The starting design was a 64-residue helical minibinder that had no reliably predicted position on its target, a bacterial ABM domain-containing protein. All structures and binding effects described here came from computation rather than experiment.

Target sequence: MSGISKTVVSLQPGKMEEVTKFIDTQAHLVTELEGIIGFAVAVTGTDEVTIIGVYENTKSAEAASATVQKVFSEMAPLMAAPPDRGVYSGVWFGK

Starting binder sequence: QSEAEKVKEELERQGFSEEDMIDFLREKGYERIADIASGDLSESQRESQMQFVRFLVLKLLEQQ

Backbone model:
Amino acid sequence: MSGISKTVVSLQPGKMEEVTKFIDTQAHLVTELEGIIGFAVAVTGTDEVTIIGVYENTKSAEAASATVQKVFSEMAPLMAAPPDRGVYSGVWFGK
Amino acid sequence: QSEAEKVKEELERQGFSEEDMIDFLREKGYERIADIASGDLSESQRESQMQFVRFLVLKLLEQQ
Repeated sequence: MSGISKTVVSLQPGKMEEVTKFIDTQAHLVTELEGIIGFAVAVTGTDEVTIIGVYENTKSAEAASATVQKVFSEMAPLMAAPPDRGVYSGVWFGK
Repeated sequence: QSEAEKVKEELERQGFSEEDMIDFLREKGYERIADIASGDLSESQRESQMQFVRFLVLKLLEQQ
């Protein structure tokens, strides 16, 4: 069973462009997470993004929390809430 | 020792309780973040969000 993280990030009004630029500058850090397979960022609302992370197991996804939360703390002025992150056991299918 | 544990220990050494961190965030203008972080969260959400809060508080203290 893979580890799946789901992180919902609520943004201050009008900050989507700045957030996507910040996330783009930090994308390489996610390739450094132990056990990471990949991640996706979706625009799920007017002022909301959702990040799905896929890891080899739930332990790797849980261990990534510190790194992920530190990265989000760098863009706190753009955020309306703390990141809402959960880790789940699951499966994923790649090509 | 993880970086999250180091930050937690540093803030404890400085005398910050969770309530103190929440109050500090409100003072710095992060009112909604503080409201949500102090609210009715599941245990796992609270643990995760407190990691974010600790990194943010430490960052703001370093900027003073």

Each step made replacements in the baseline, the best binder up to that point, and only improvements were carried forward.

## Step 1: Tyr30 and Ile33

The binder received phenylalanine in place of Tyr30, in a loop, and valine in place of Ile33, in helix 3. Neither original residue had assignable contacts. The predicted effect was negative. Placement remained uncertain, leaving no structural explanation.

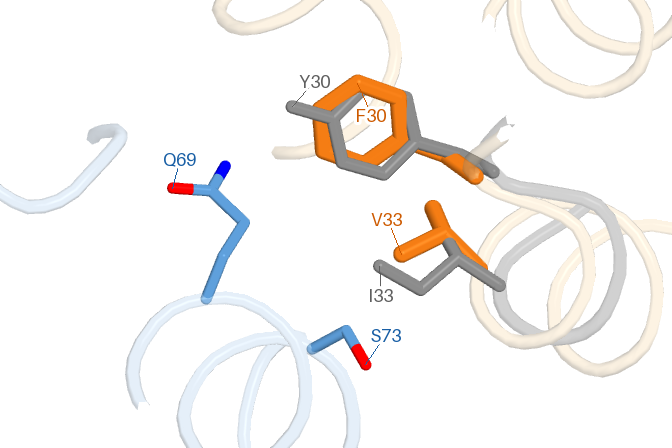
Phenylalanine in place of Tyr30 and valine in place of Ile33 near target Gln69 and Ser73, with the old binder overlaid on the new pose (old side chains gray, new orange, target blue). Dashes in these pictures mark polar contacts in a single prediction; the text follows the consensus of the predictions, so the two can differ.

## Step 2: Ala4, Tyr30 and Arg32

This step put tyrosine in place of Ala4 (helix 1), methionine in place of Tyr30 and asparagine in place of Arg32 (helix 3). Predicted affinity fell, again without a dependable pose to interpret.

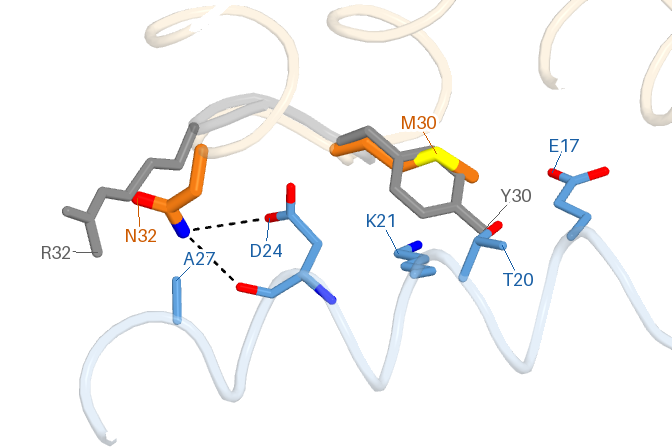
Methionine in place of Tyr30 and asparagine in place of Arg32 near target Thr20, Lys21 and Asp24, with the old binder overlaid on the new pose.

## Step 3: Arg54

Helix 4 received tyrosine in place of Arg54, which had no defined partner. Predicted affinity rose sharply, and this variant became the baseline. The binder now adopted a defined pose, although Tyr54 made no consistent target contact. The benefit may have been indirect, perhaps through the binder's own helix packing.

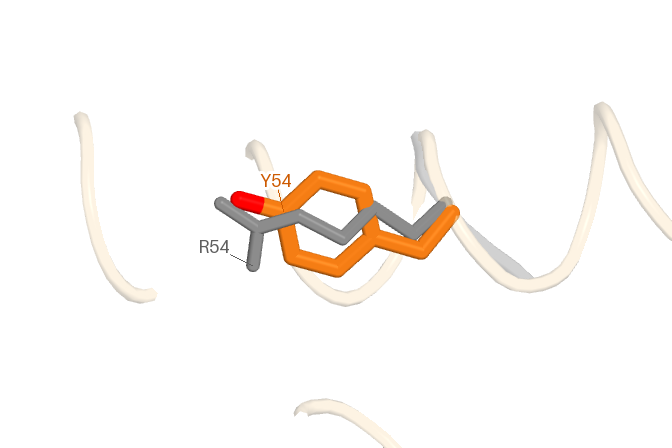
Tyrosine in place of Arg54, with no target residue near enough to show.

## Step 4: Gln14 and Ser48

Arginine in place of Gln14 (helix 1) accompanied asparagine in place of Ser48 (helix 4). Gln14 had no persistent target contact, while Ser48 hydrogen-bonded to target Gln69. The pair was predicted to improve binding and was retained.

Asn48 kept a backbone hydrogen bond to target Gln69 and bonded to target Ser65, while Arg14 remained unengaged. Binder Arg32 gained a hydrogen bond to the backbone of target Ala80, and binder Lys59 exchanged its salt bridge and hydrogen bond with target Glu74 for packing. Asparagine's longer reach may have helped, but neither replacement was tested alone.

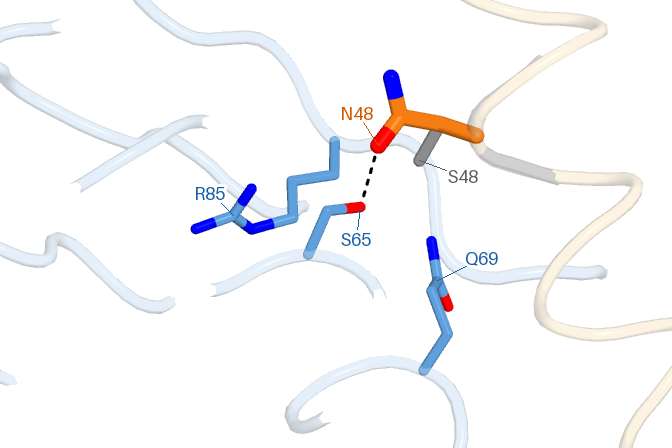
Asparagine in place of Ser48, with target Ser65, Gln69 and Arg85.

## Step 5: Leu58

Glutamine was tried in place of Leu58, a helix 4 residue without lasting target contact. Predicted affinity was lower. Gln58 found no partner either, and binder Arg32 lost its bond to target Ala80, possibly because leucine had supported the binder's fold.

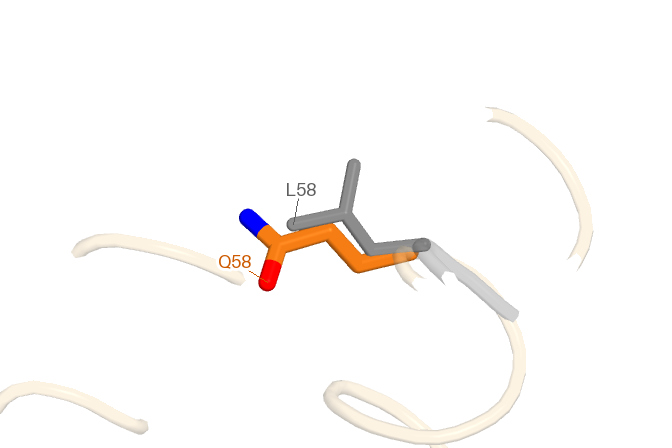
Glutamine in place of Leu58, with no target residue within drawing range.

## Step 6: Ile36, Gln51 and Phe55

This variant carried threonine in place of Ile36 (helix 3), with glutamate in place of Gln51 and asparagine in place of Phe55 (helix 4). On the target, Ile36 had touched Ala81 and Pro82, Gln51 had bonded to Ser65 and contacted Gln69, and Phe55 had covered Ala66, Gln69 and Lys70. The predicted effect was strongly negative. No reliable pose remained, plausibly because nonpolar packing was lost, although this step could not separate the replacements.

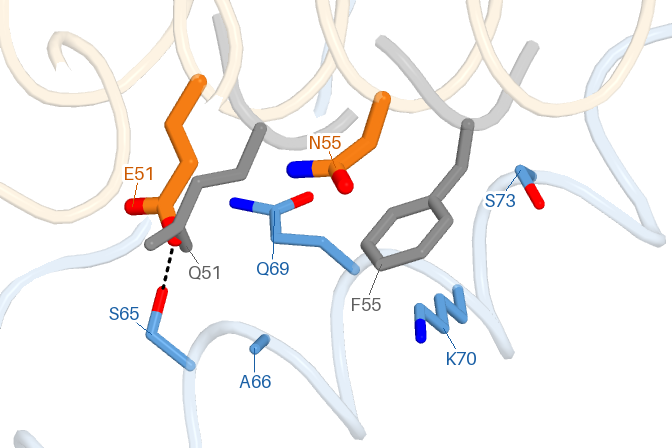
Glutamate in place of Gln51 and asparagine in place of Phe55, with target Ser65, Ala66, Gln69 and Lys70.

## Step 7: Leu58 and Lys59

Glutamine in place of Leu58 returned, alongside serine in place of Lys59, which had rested against target Glu74. Predicted affinity fell steeply, and the pose became uncertain. Since Gln58 alone had cost less, shortening the lysine and removing its charge near the target glutamate probably added to the loss.

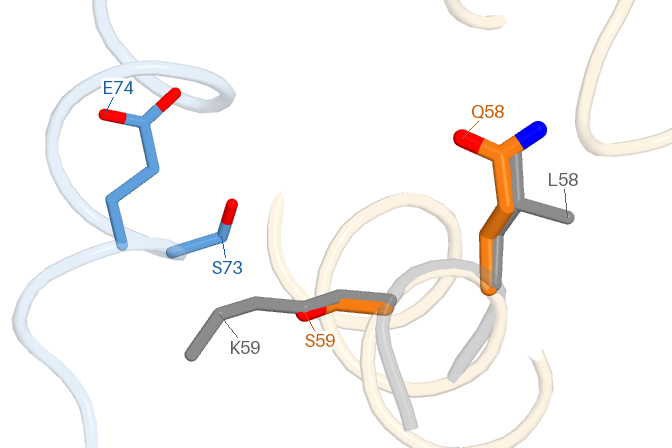
Glutamine in place of Leu58 and serine in place of Lys59, with target Ser73 and Glu74.

## Step 8: Gln49

Helix 4 received methionine in place of Gln49, which lay against target Pro82. This was predicted to destabilize the complex greatly. Met49 kept that contact and binder Asn48 gained a bond to the backbone of target Arg85, but binder Phe52 lost contact with target Ala76. Disturbed packing nearby may have contributed.

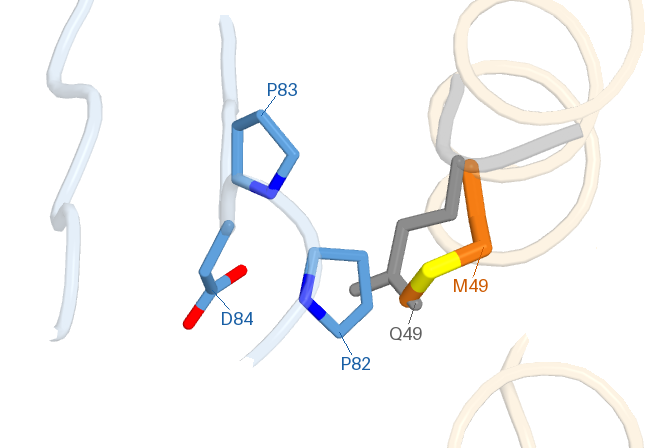
Methionine in place of Gln49, with target Pro82, Pro83 and Asp84.

## Step 9: Ile33 and Asn48

Alanine in place of Ile33 was paired with leucine in place of Asn48. Ile33 had contacted target Ala81 and Pro82, and Asn48 had bonded to target Ser65 and Gln69. Predicted affinity was much lower.

Ala33 only grazed target Ala80, and Leu48 had no stable partner. Binder Glu3 lost its salt bridge to target Lys70, while binder Tyr30 and Arg32 reached target Gln12 and Ser10, respectively. Lost bulk, lost hydrogen bonds or both could have been responsible.

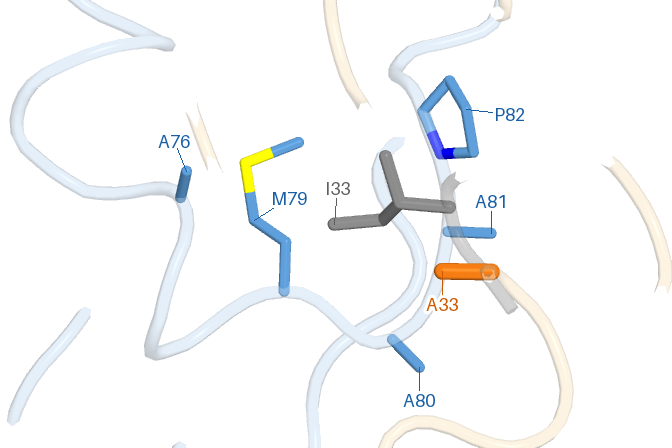
Alanine in place of Ile33, with target Ala80, Ala81 and Pro82.

## Step 10: Gln45 and Phe52

Helix 4 took lysine in place of Gln45 and histidine in place of Phe52. Gln45 had brushed target Asp84, whereas Phe52 had nestled among target Gln69, Phe72, Ser73, Ala76, Met79, Pro82 and Pro83. The pair was predicted to impair binding severely.

The binder shifted, Lys45 made no steady contact, and the Glu3 salt bridge broke. His52 no longer reached target Gln69, Phe72 or Ser73. Its smaller, more polar ring probably suited this largely nonpolar site poorly, though its effect was not isolated.

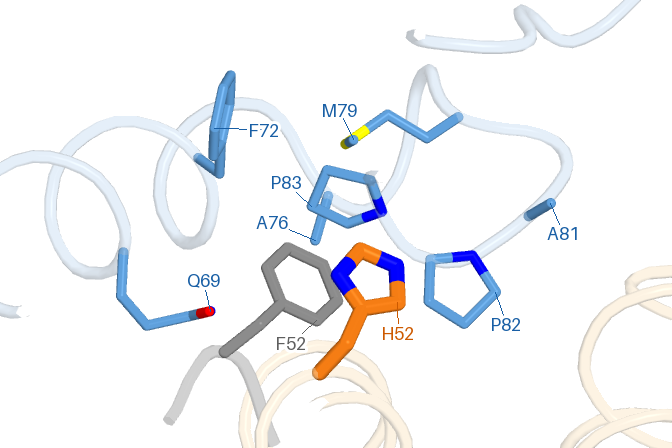
Histidine in place of Phe52, with target Phe72, Ala76, Met79 and Pro83.

## Step 11: Arg32, Ile36 and Gln51

This step combined asparagine in place of Arg32, threonine in place of Ile36 and glutamate in place of Gln51. Their respective target partners had been the Ala80 backbone, Ala81 and Pro82, and Ser65 and Gln69. Predicted affinity rose, and all three entered the baseline.

Asn32 only skimmed target Ala80, Thr36 retained target Pro82, and Glu51 preserved glutamine's interactions, so the contacts did not explain the gain. Because Thr36 and Glu51 were tolerated here, losing Phe55 became the likeliest cause of the result in step 6.

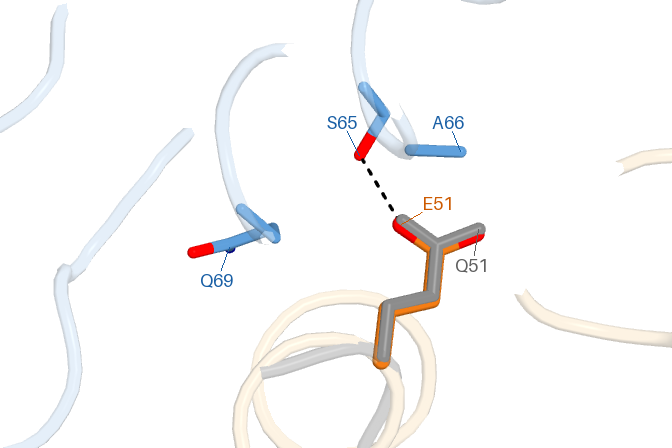
Glutamate in place of Gln51, with target Ser65, Ala66 and Gln69.

## Step 12: Glu51, Phe52 and Leu56

Helix 4 received tryptophan in place of Glu51, methionine in place of Phe52 and asparagine in place of Leu56. Glu51 had bonded to target Ser65, Phe52 had occupied the site around target Phe72, and Leu56 had touched target Ala76. The predicted effect was large and negative. The binder lost its defined placement, perhaps through crowding by tryptophan or poorer nonpolar packing.

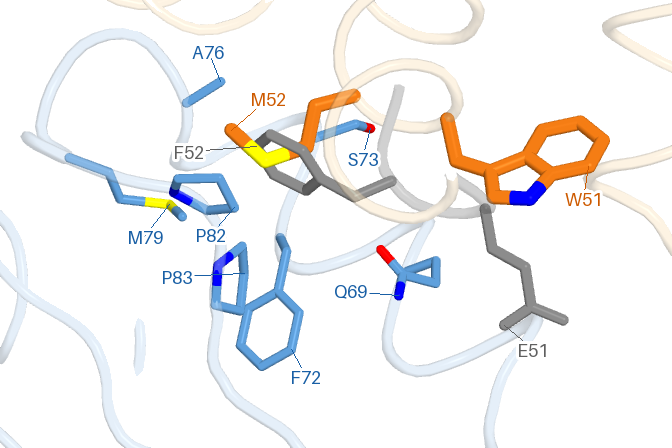
Tryptophan in place of Glu51 and methionine in place of Phe52, with target Gln69, Phe72 and Met79.

## Step 13: Tyr30

Valine was introduced in place of Tyr30, which leaned on target Ala76 and Pro77. Predicted affinity fell markedly. Val30 made no sustained contact, suggesting that it was too short to reach the target from the loop.

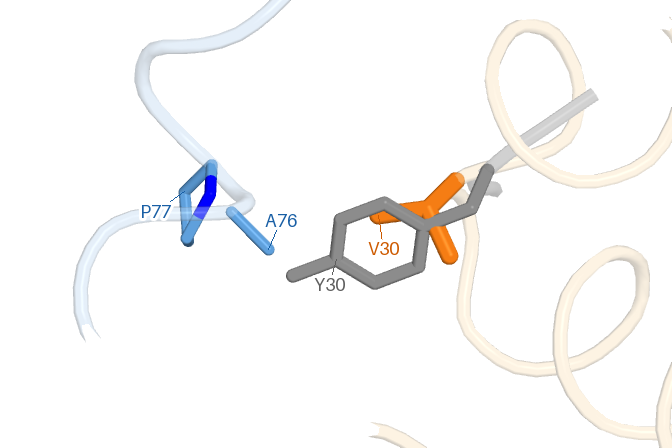
Valine in place of Tyr30, with target Ala76 and Pro77.

## Step 14: Ala37

Helix 3 took methionine in place of Ala37, which scarcely reached target Pro82. Predicted affinity was essentially unchanged, and the baseline stood. Met37 packed against that proline while binder Lys59 lost contact with target Glu74, changes that may have offset each other.

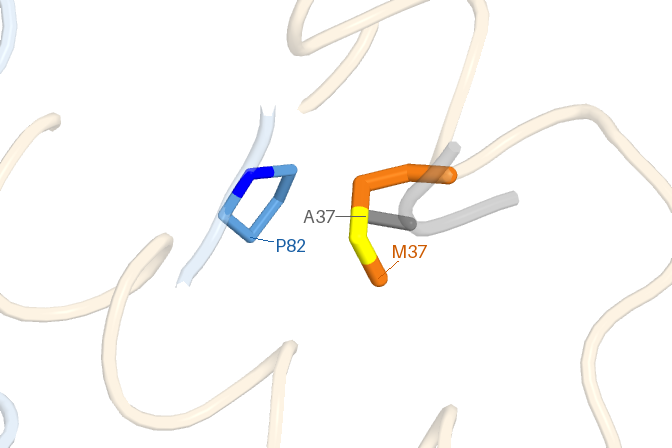
Methionine in place of Ala37, with target Pro82.

## Step 15: Tyr30 and Ile33

Isoleucine in place of Tyr30 accompanied phenylalanine in place of Ile33. Tyr30 had contacted target Ala76 and Pro77, and Ile33 target Ala81 and Pro82. The combination was predicted to destabilize the complex substantially.

Phe33 spread onto target Ala76, Met79 and Ala80, and binder Asn32 bonded to that last residue's backbone. However, Ile30 disengaged and binder Lys59 left target Glu74. As in step 13, losing the tyrosine's packing was a likely cost.

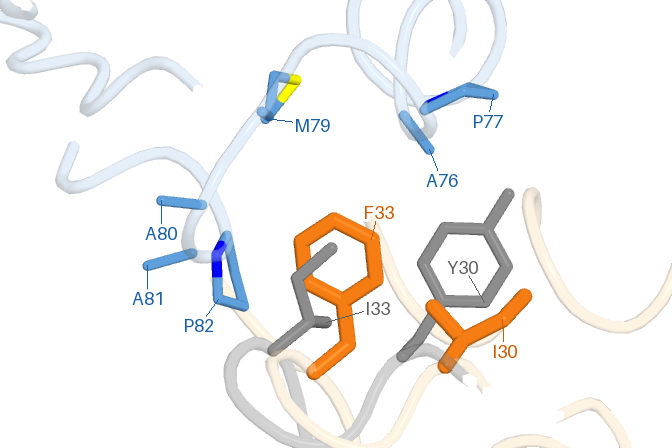
Isoleucine in place of Tyr30 and phenylalanine in place of Ile33, with target Ala76, Pro77, Met79 and Pro82.

## Step 16: Asn32, Glu51 and Phe52

The binder received phenylalanine in place of Asn32, alanine in place of Glu51 and isoleucine in place of Phe52. Their respective target partners had included Ala80 (marginally), Ser65 and Phe72. Predicted affinity was far lower. No dependable pose emerged, plausibly because a hydrogen bond and the central aromatic ring were removed together.

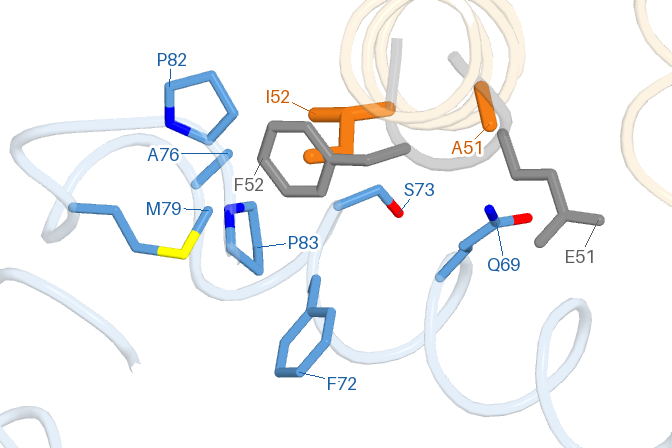
Alanine in place of Glu51 and isoleucine in place of Phe52, with target Gln69, Phe72 and Met79.

## The resulting design

The best design arose in step 11, with predicted affinity far higher than at the start. It carried Arg14, Asn32, Thr36, Asn48, Glu51 and Tyr54.

Final binder sequence: QSEAEKVKEELERRGFSEEDMIDFLREKGYENIADTASGDLSESQRENQMEFVYFLVLKLLEQQ

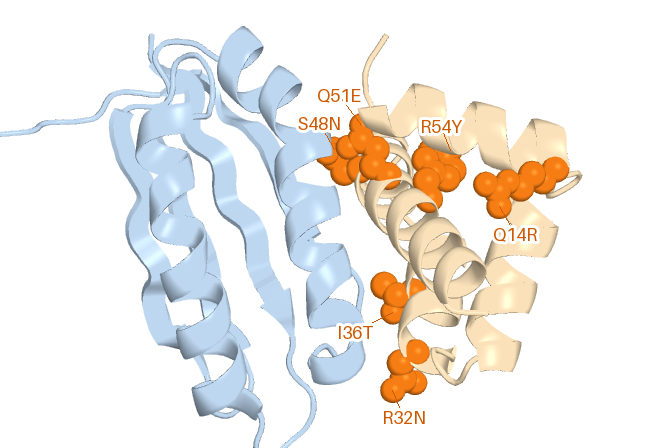
The final complex, with the target pale blue, the binder pale orange and side chains differing from the start as orange spheres.

The predictions favored an aromatic center on binder helix 4, with Phe52 between the target's helix and proline-containing loop and Phe55 against target Ala66, Gln69 and Lys70. Binder Tyr30 and Leu56 supplied nonpolar packing at target Ala76, while binder Ile33, Thr36 and Gln49 surrounded target Pro82. At the polar edge, the favored binder residues were the hydrogen-bonding Asn48 and Glu51 near target Ser65 and Gln69, and the charged Glu3 and Lys59 opposite target Lys70 and Glu74. Binder Tyr54 and Leu58 were also preferred despite lacking steady target contact.

The predictions disfavored short, branched side chains at binder position 30, methionine at 49 and glutamine at 58. Every variant that replaced Phe52, Phe55 or Ile33 also had lower predicted affinity, although each carried other replacements too.